The target is the Ni,Fe-hydrogenase maturation factor from Thermoproteaceae.

Target sequence: MRVLVGYIGYLFKGDCAVGLRAGELLRGRGVEAVELSGDVFTMVDELMKLKPEKLILVGAAQRGRRPGAVEVYKFTPRSFGSPLEINDALRPSLEGRISLEDLLIGLSVLGRPTDEIYVVECEPPRPDPVVGLSPEGEKCAEELAKRAEELYVQA

Starting binder: GKFKLKVKGKTYSFEADTPMQKLLAQVLLYVQENADDMSEEDKRFFRKFLNFFKRQLPDDPDAQEAIDEILELLN

A model of the two together, with the target as the first chain:
Amino acid sequence: MRVLVGYIGYLFKGDCAVGLRAGELLRGRGVEAVELSGDVFTMVDELMKLKPEKLILVGAAQRGRRPGAVEVYKFTPRSFGSPLEINDALRPSLEGRISLEDLLIGLSVLGRPTDEIYVVECEPPRPDPVVGLSPEGEKCAEELAKRAEELYVQA
Amino acid sequence: GKFKLKVKGKTYSFEADTPMQKLLAQVLLYVQENADDMSEEDKRFFRKFLNFFKRQLPDDPDAQEAIDEILELLN
């Protein structure tokens, strides 16, 4: 069974880059992990071409949780009522935002390479417009890599 | 079922059975009805969206042609 980690992050927004560090750690451990970048259409196109049987998505997501909180769950597609609602939801991606939240909307709307999609996300402790992870962000990245690796070997 | 779209007096028809095909049909109708009122940002979004459909449906010439006609409304 082909298992793939897709990691995503934005280097210039502080701890929103934790997924990039987690991806480095995972690749260093021999995990098949690829960086997802670009707008949501580009990222979904890439995943549809790669055609993994199990997909593990790793990154930061701002959801108002406790800073550094890590959550692991199986992805369930969200419904959208109209093209206008989809346009509104994906506008930040077209304006240059690179985020796990936008990718999950894209996977809900545009299609999925598999039904076996898992998300390993953290609340970024410091999403400030700077380069570099905080000490709290480094701990997040390590936990993200650990949790993603656990899912990766479960197959 | 068959989805039909009339543009400039010509009718375009393609299968709309899968979720992707049904979404394409919704997007084509929405753009046809609303292009004159769209901002440049909205036009840019729907151009990218329709080009995504073209990449996902390479072997459907009727869908390709319908998409191309609707893309003209976004210029």

All structures and binding effects here are computed predictions, not measurements.

Q: The binder's Y30 touches target P83 and L84, its D42 bonds with target N87 and R91, and its F45 lies against target F41, I86, N87, L90 and L94. What do Y30K, D42E and F45Y do?

A: They are predicted to diminish binding, and no reliable pose emerges. Added polarity at two greasy contacts may be responsible.

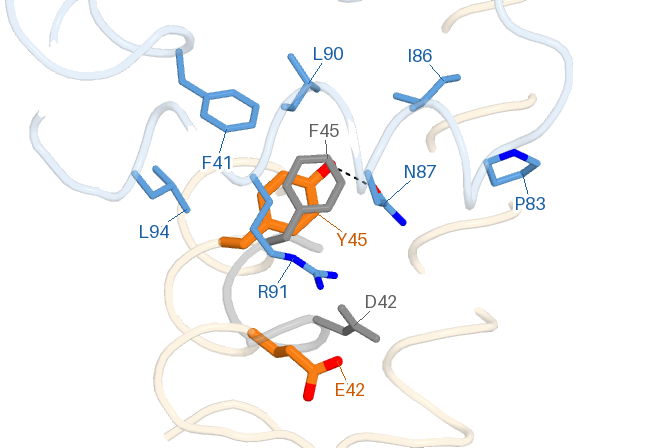
F45Y and D42E near target F41, N87 and R91, with old side chains gray, new ones orange and target residues blue. The close-ups each come from a single predicted structure, whose polar contacts are dashed; only those that persist from model to model count as bonds in the text.

Q: What about F45L alone, at that same largely hydrophobic patch?

A: It scores below the start. Leucine keeps target F41, N87 and L94 but loses I86 and L90, suggesting a poorer fit.

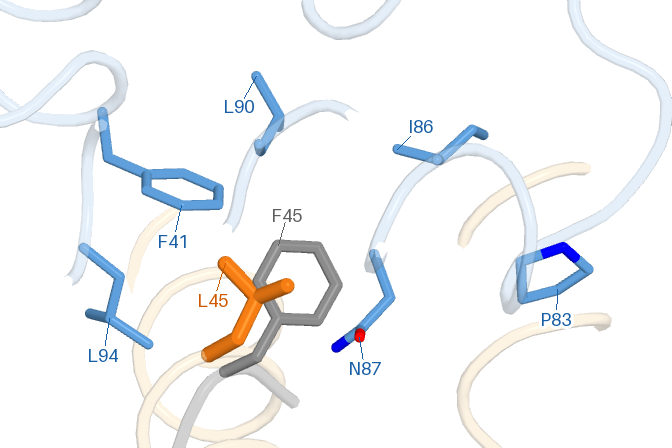
F45L near target F41, I86, L90 and L94.

Q: Binder E41 grazes target R91, beside the polar contacts of binder D42. How do Y30L, E41F and D42I fare?

A: Predicted binding is about unchanged. Leucine keeps tyrosine's contacts, and the new phenylalanine meets target R91 and L94, perhaps offsetting the lost bonds of D42.

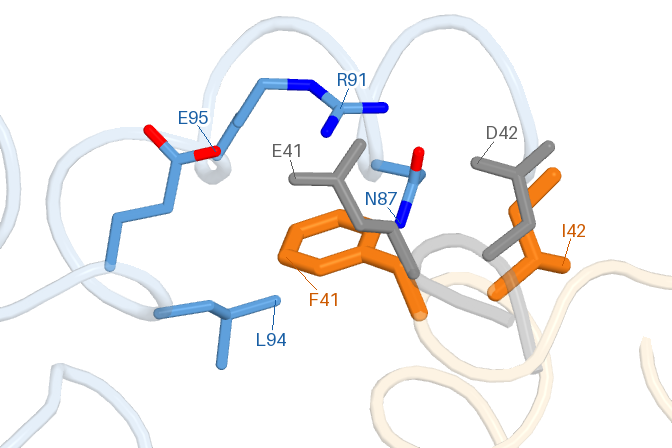
E41F and D42I near target N87, R91 and L94.

Q: Binder F49 touches target F41, I86 and L110, next to the patch under F45. What follows from Y30I, F45H and F49A?

A: Affinity is expected to fall sharply, and the binder cannot be placed reliably. Losing both phenylalanines to a polar ring and a methyl group probably strips too much hydrophobic surface.

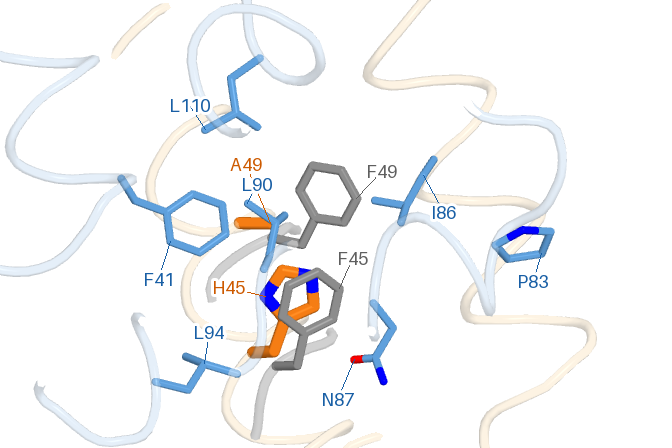
F45H and F49A near target F41, I86 and L110.

Q: Binder F46 rests against target P83 and N87. What if F46L joins D42S and F49Y?

A: This design is far less likely to bind, by the model. With no dependable pose, the cost cannot be assigned to any one mutation.

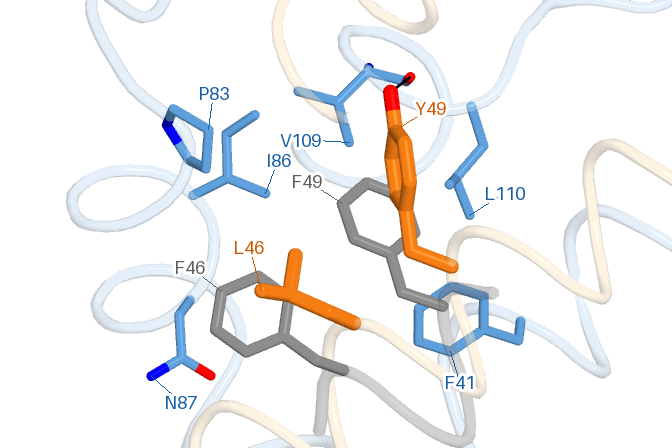
F49Y and F46L near target F41, P83 and N87.

Q: Binder K4 has no lasting target contact, while Y30 and F49 meet hydrophobic residues. How do K4R, Y30F and F49L compare?

A: They score level with the start. F30 keeps only target P83 and L49 only target F41, so the lost contacts appear dispensable.

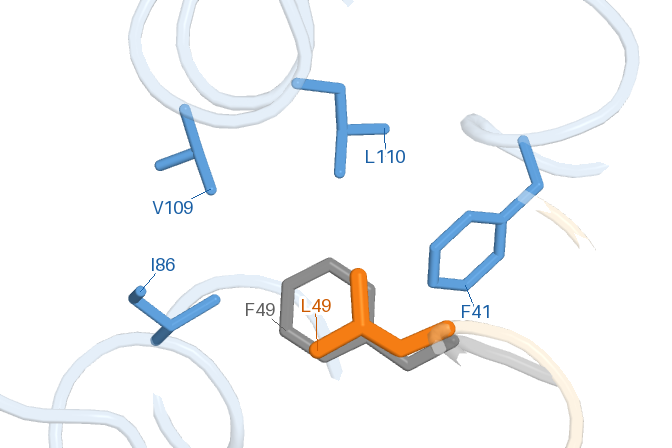
F49L near target F41, I86 and L110.

Q: Binder M20, in the first helix, only brushes target L110. What does M20F do?

A: Predicted affinity hardly moves. The ring also just skims target L110, so bulk alone seems to offer little.

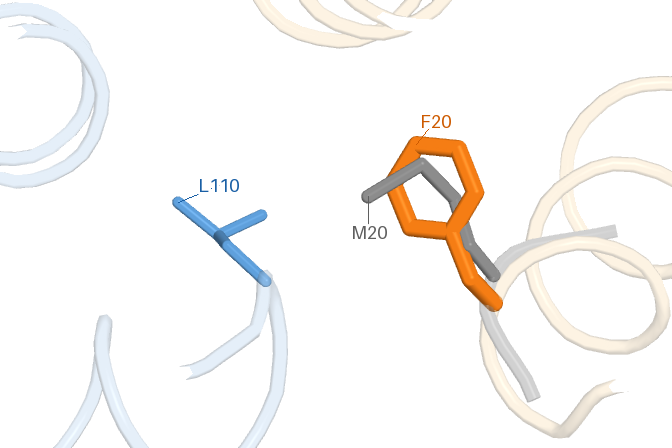
M20F near target L110.

Q: And M20H, at the same glancing contact?

A: It is predicted to boost binding and becomes the working design. Histidine nestles against target L110 and G111 and hydrogen-bonds to the backbone of V109 and G111. Its ring nitrogens, which phenylalanine lacks, probably satisfy exposed backbone where the target's helix ends.

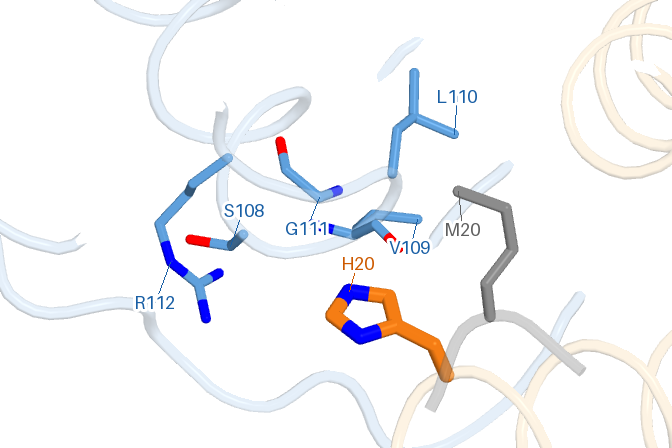
M20H near target V109, L110 and G111.

Q: Binder Q56 hydrogen-bonds to target D45. What is the effect of Q56M?

A: It scores about the same as the working design. Methionine loses the bond and merely grazes target L110, suggesting that the bond contributes little.

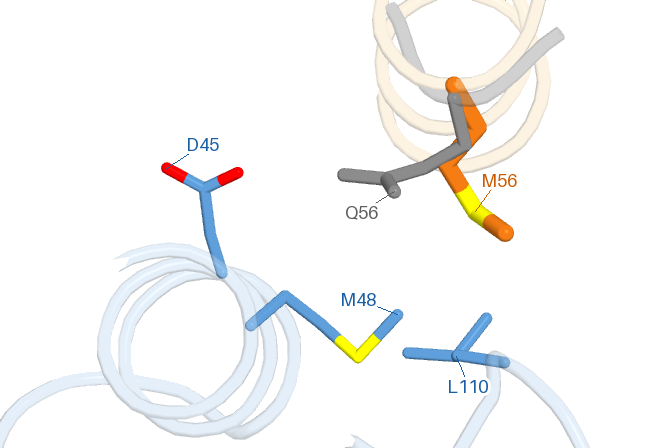
Q56M near target D45, M48 and L110.

Q: Binder L23 now touches target I86, Y30 covers P83 and L84, and binder E41 skims R91. What do L23R, Y30A and E41F bring?

A: An expected weaker binder. Arginine keeps target I86 and bonds to the V109 backbone, a bond that binder H20 loses. Alanine gives up target L84, while phenylalanine meets R91 and L94. A charge beside hydrophobic residues may cost more than these gains return.

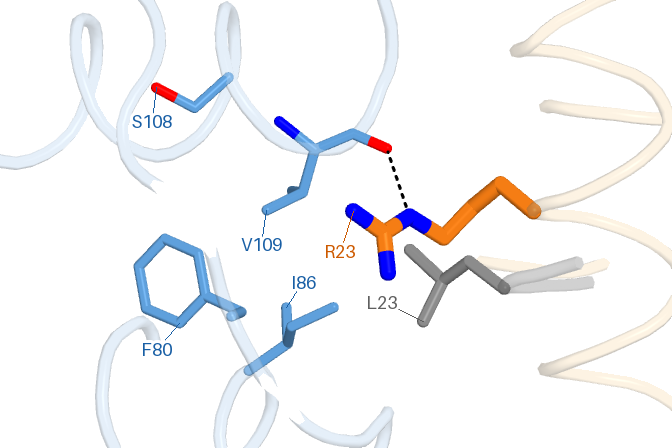
L23R near target I86 and V109.

Q: Binder H20 bonds to the target backbone, V27 touches target P83, and R44 brushes target L94. How do H20F, V27W and R44K fare?

A: They are expected to reduce affinity greatly, leaving no trustworthy pose. Phenylalanine cannot make histidine's bonds, and tryptophan may crowd target P83.

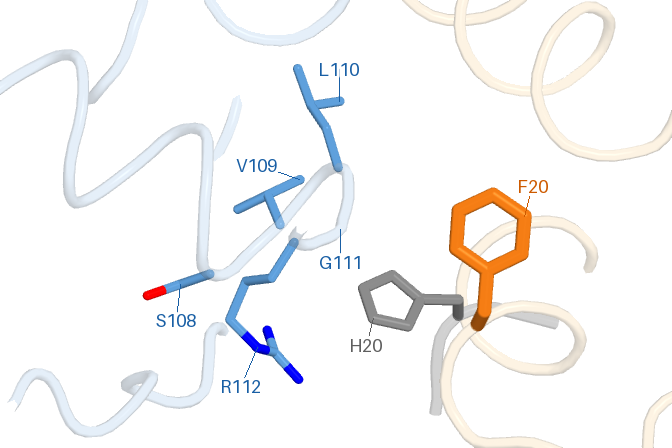
H20F laid onto the working design's pose, near target V109, L110 and G111.

Q: Binder D42 still bonds with target N87 and R91, and F45 still spans the hydrophobic patch. What happens with D42Q and F45V?

A: The pair scores far above the working design and replaces it. Q42 lies against target N87 with a backbone hydrogen bond, and V45 meets target N87, L90, R91 and L94. Compact valine may let the helices sit closer, though neither mutation is tested alone.

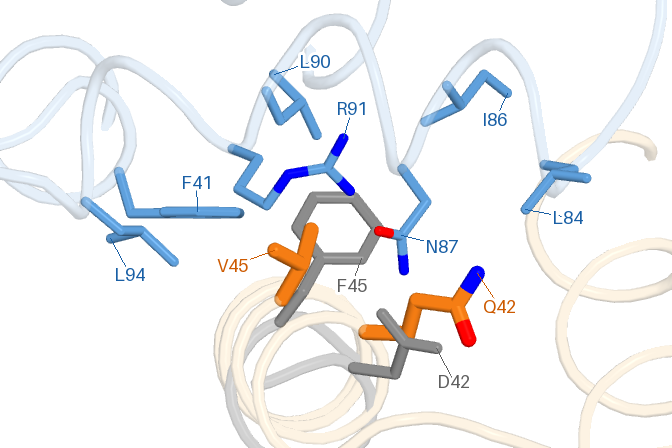
F45V and D42Q near target N87, L90, R91 and L94.

Q: Binder F46 contacts target P83 and N87. What does F46H do?

A: It is predicted to diminish binding severely, and the pose becomes uncertain. A smaller, polar ring probably covers the proline poorly.

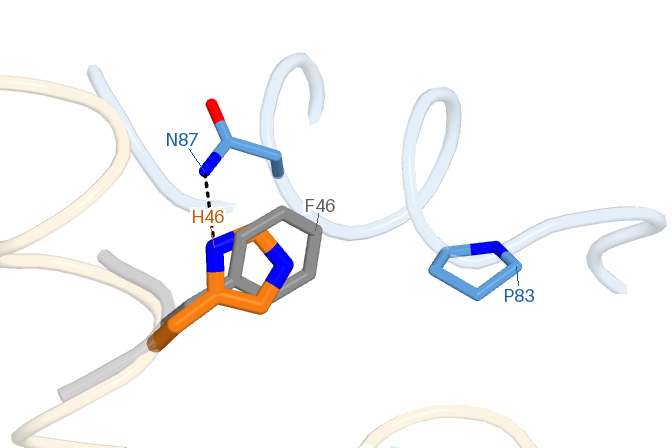
F46H near target P83 and N87.

Q: Binder Q42 engages target N87, and F49 touches target F41, I86, V109 and L110. What about Q42L with F49Y?

A: The design is less likely to bind, by the model. Leucine touches target L84 and N87 without the hydrogen bond, and tyrosine keeps phenylalanine's contacts. The lost bond or a hydroxyl in greasy surroundings could explain the drop.

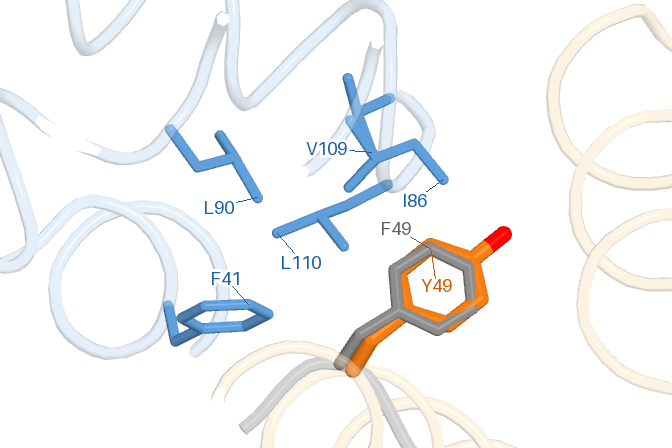
F49Y near target F41, I86, V109 and L110.

Q: Binder V45 sits among target N87, L90, R91 and L94. How does V45L compare?

A: It is expected to reduce affinity. Leucine keeps those contacts and adds target F41, but binder R44 loses its bond to the L94 backbone and F49 loses target V109. The longer side chain may nudge the helix away.

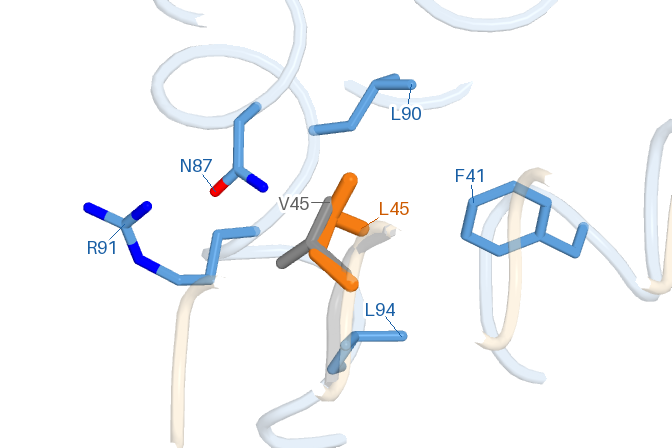
V45L near target F41, L90 and L94.

Q: Binder K48 forms a salt bridge with target D39 and touches F41 and L94, while Y30 meets target P83 and V45 fills its patch. What do Y30L, V45T and K48P do?

A: They give a much weaker predicted binder. Leucine keeps target P83, threonine bonds to N87 but loses L90 and R91, and proline retains only F41. Besides removing the salt bridge, proline probably distorts the binder's helix.

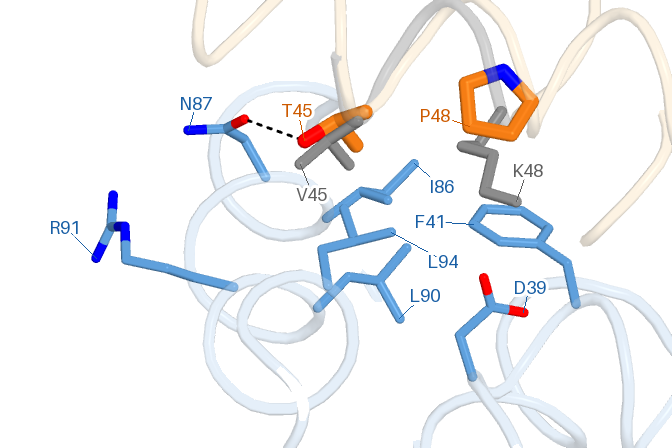
V45T and K48P near target D39, F41, N87 and L94.

Q: Binder F49 lies in its hydrophobic cluster, Q56 bonds to target D45, and terminal N75 has no lasting contact. What comes of F49L, Q56R and N75Q?

A: Together they are expected to enhance affinity, and this becomes the working design. L49 touches only target F41, R56 lies against target M48, and Q75 stays free. Arginine may suit the acidic surroundings of target D45, but the contacts do not clearly explain the gain.

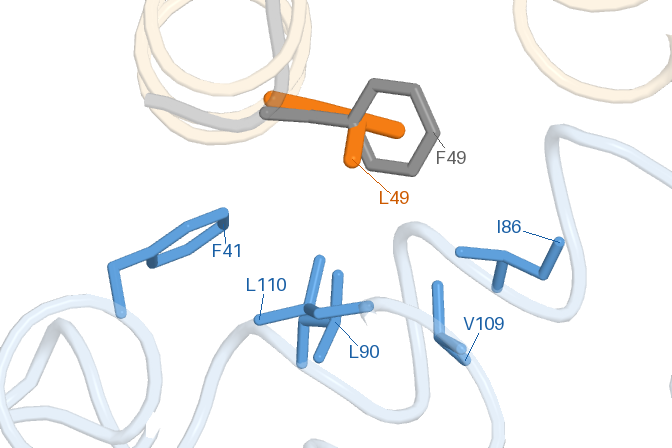
F49L near target F41, I86 and L110.

Q: Binder Y30 touches target P83 and L84, and E69 has no regular partner on the target. What do Y30F and E69A change?

A: Predicted binding holds steady. Phenylalanine keeps tyrosine's contacts and alanine makes none, so the hydroxyl looks unnecessary.

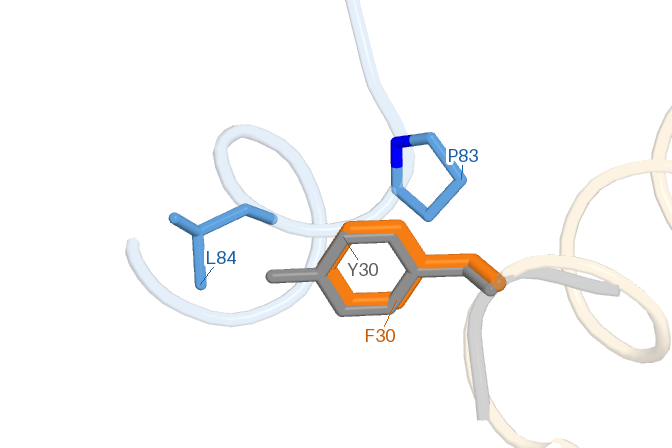
Y30F near target P83 and L84.

Q: Binder L5, A16 and E33 make no persistent target contact. What about L5I, A16I and E33D?

A: They score on a par with the working design, probably because the new residues also stay off the interface.

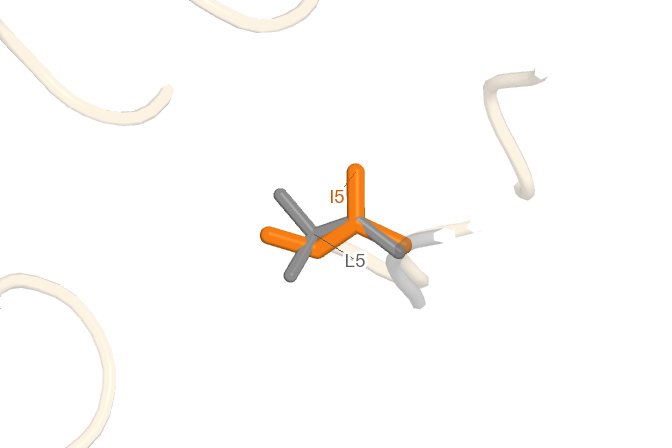
L5I, with no target residue close enough to draw.

The best design overall carries M20H, D42Q, F45V, F49L, Q56R and N75Q, and scores far above the start with a confidently predicted interface.

Final sequence: GKFKLKVKGKTYSFEADTPHQKLLAQVLLYVQENADDMSEEQKRVFRKLLNFFKRRLPDDPDAQEAIDEILELLQ

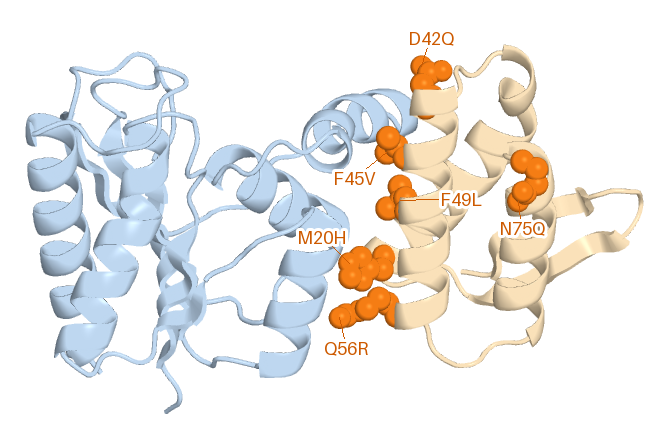
The final complex, with target pale blue, binder pale orange and mutated side chains as orange spheres.

The predictions favor a binder that covers the target's hydrophobic helical face with well-fitted side chains and meets its edges with polar ones. Histidine at binder position 20 suits the backbone around target L110. At 45, valine paired with Q42 fits best against target N87, L90, R91 and L94. Binder F46 is best kept over target P83, while position 49 accepts leucine or phenylalanine against target F41, and position 30 accepts tyrosine, phenylalanine or leucine. The best design also retains hydrophobic L23 and F52, and the salt bridges from K48 to target D39 and R55 to target D45, with R56 against target M48.

The clearest things to avoid are histidine at 46 and leucine at 45, each unfavorable on its own. Polar residues at 45, tyrosine or alanine at 49, proline at 48, arginine at 23 and tryptophan at 27 are also suspect, though they appear only alongside other mutations.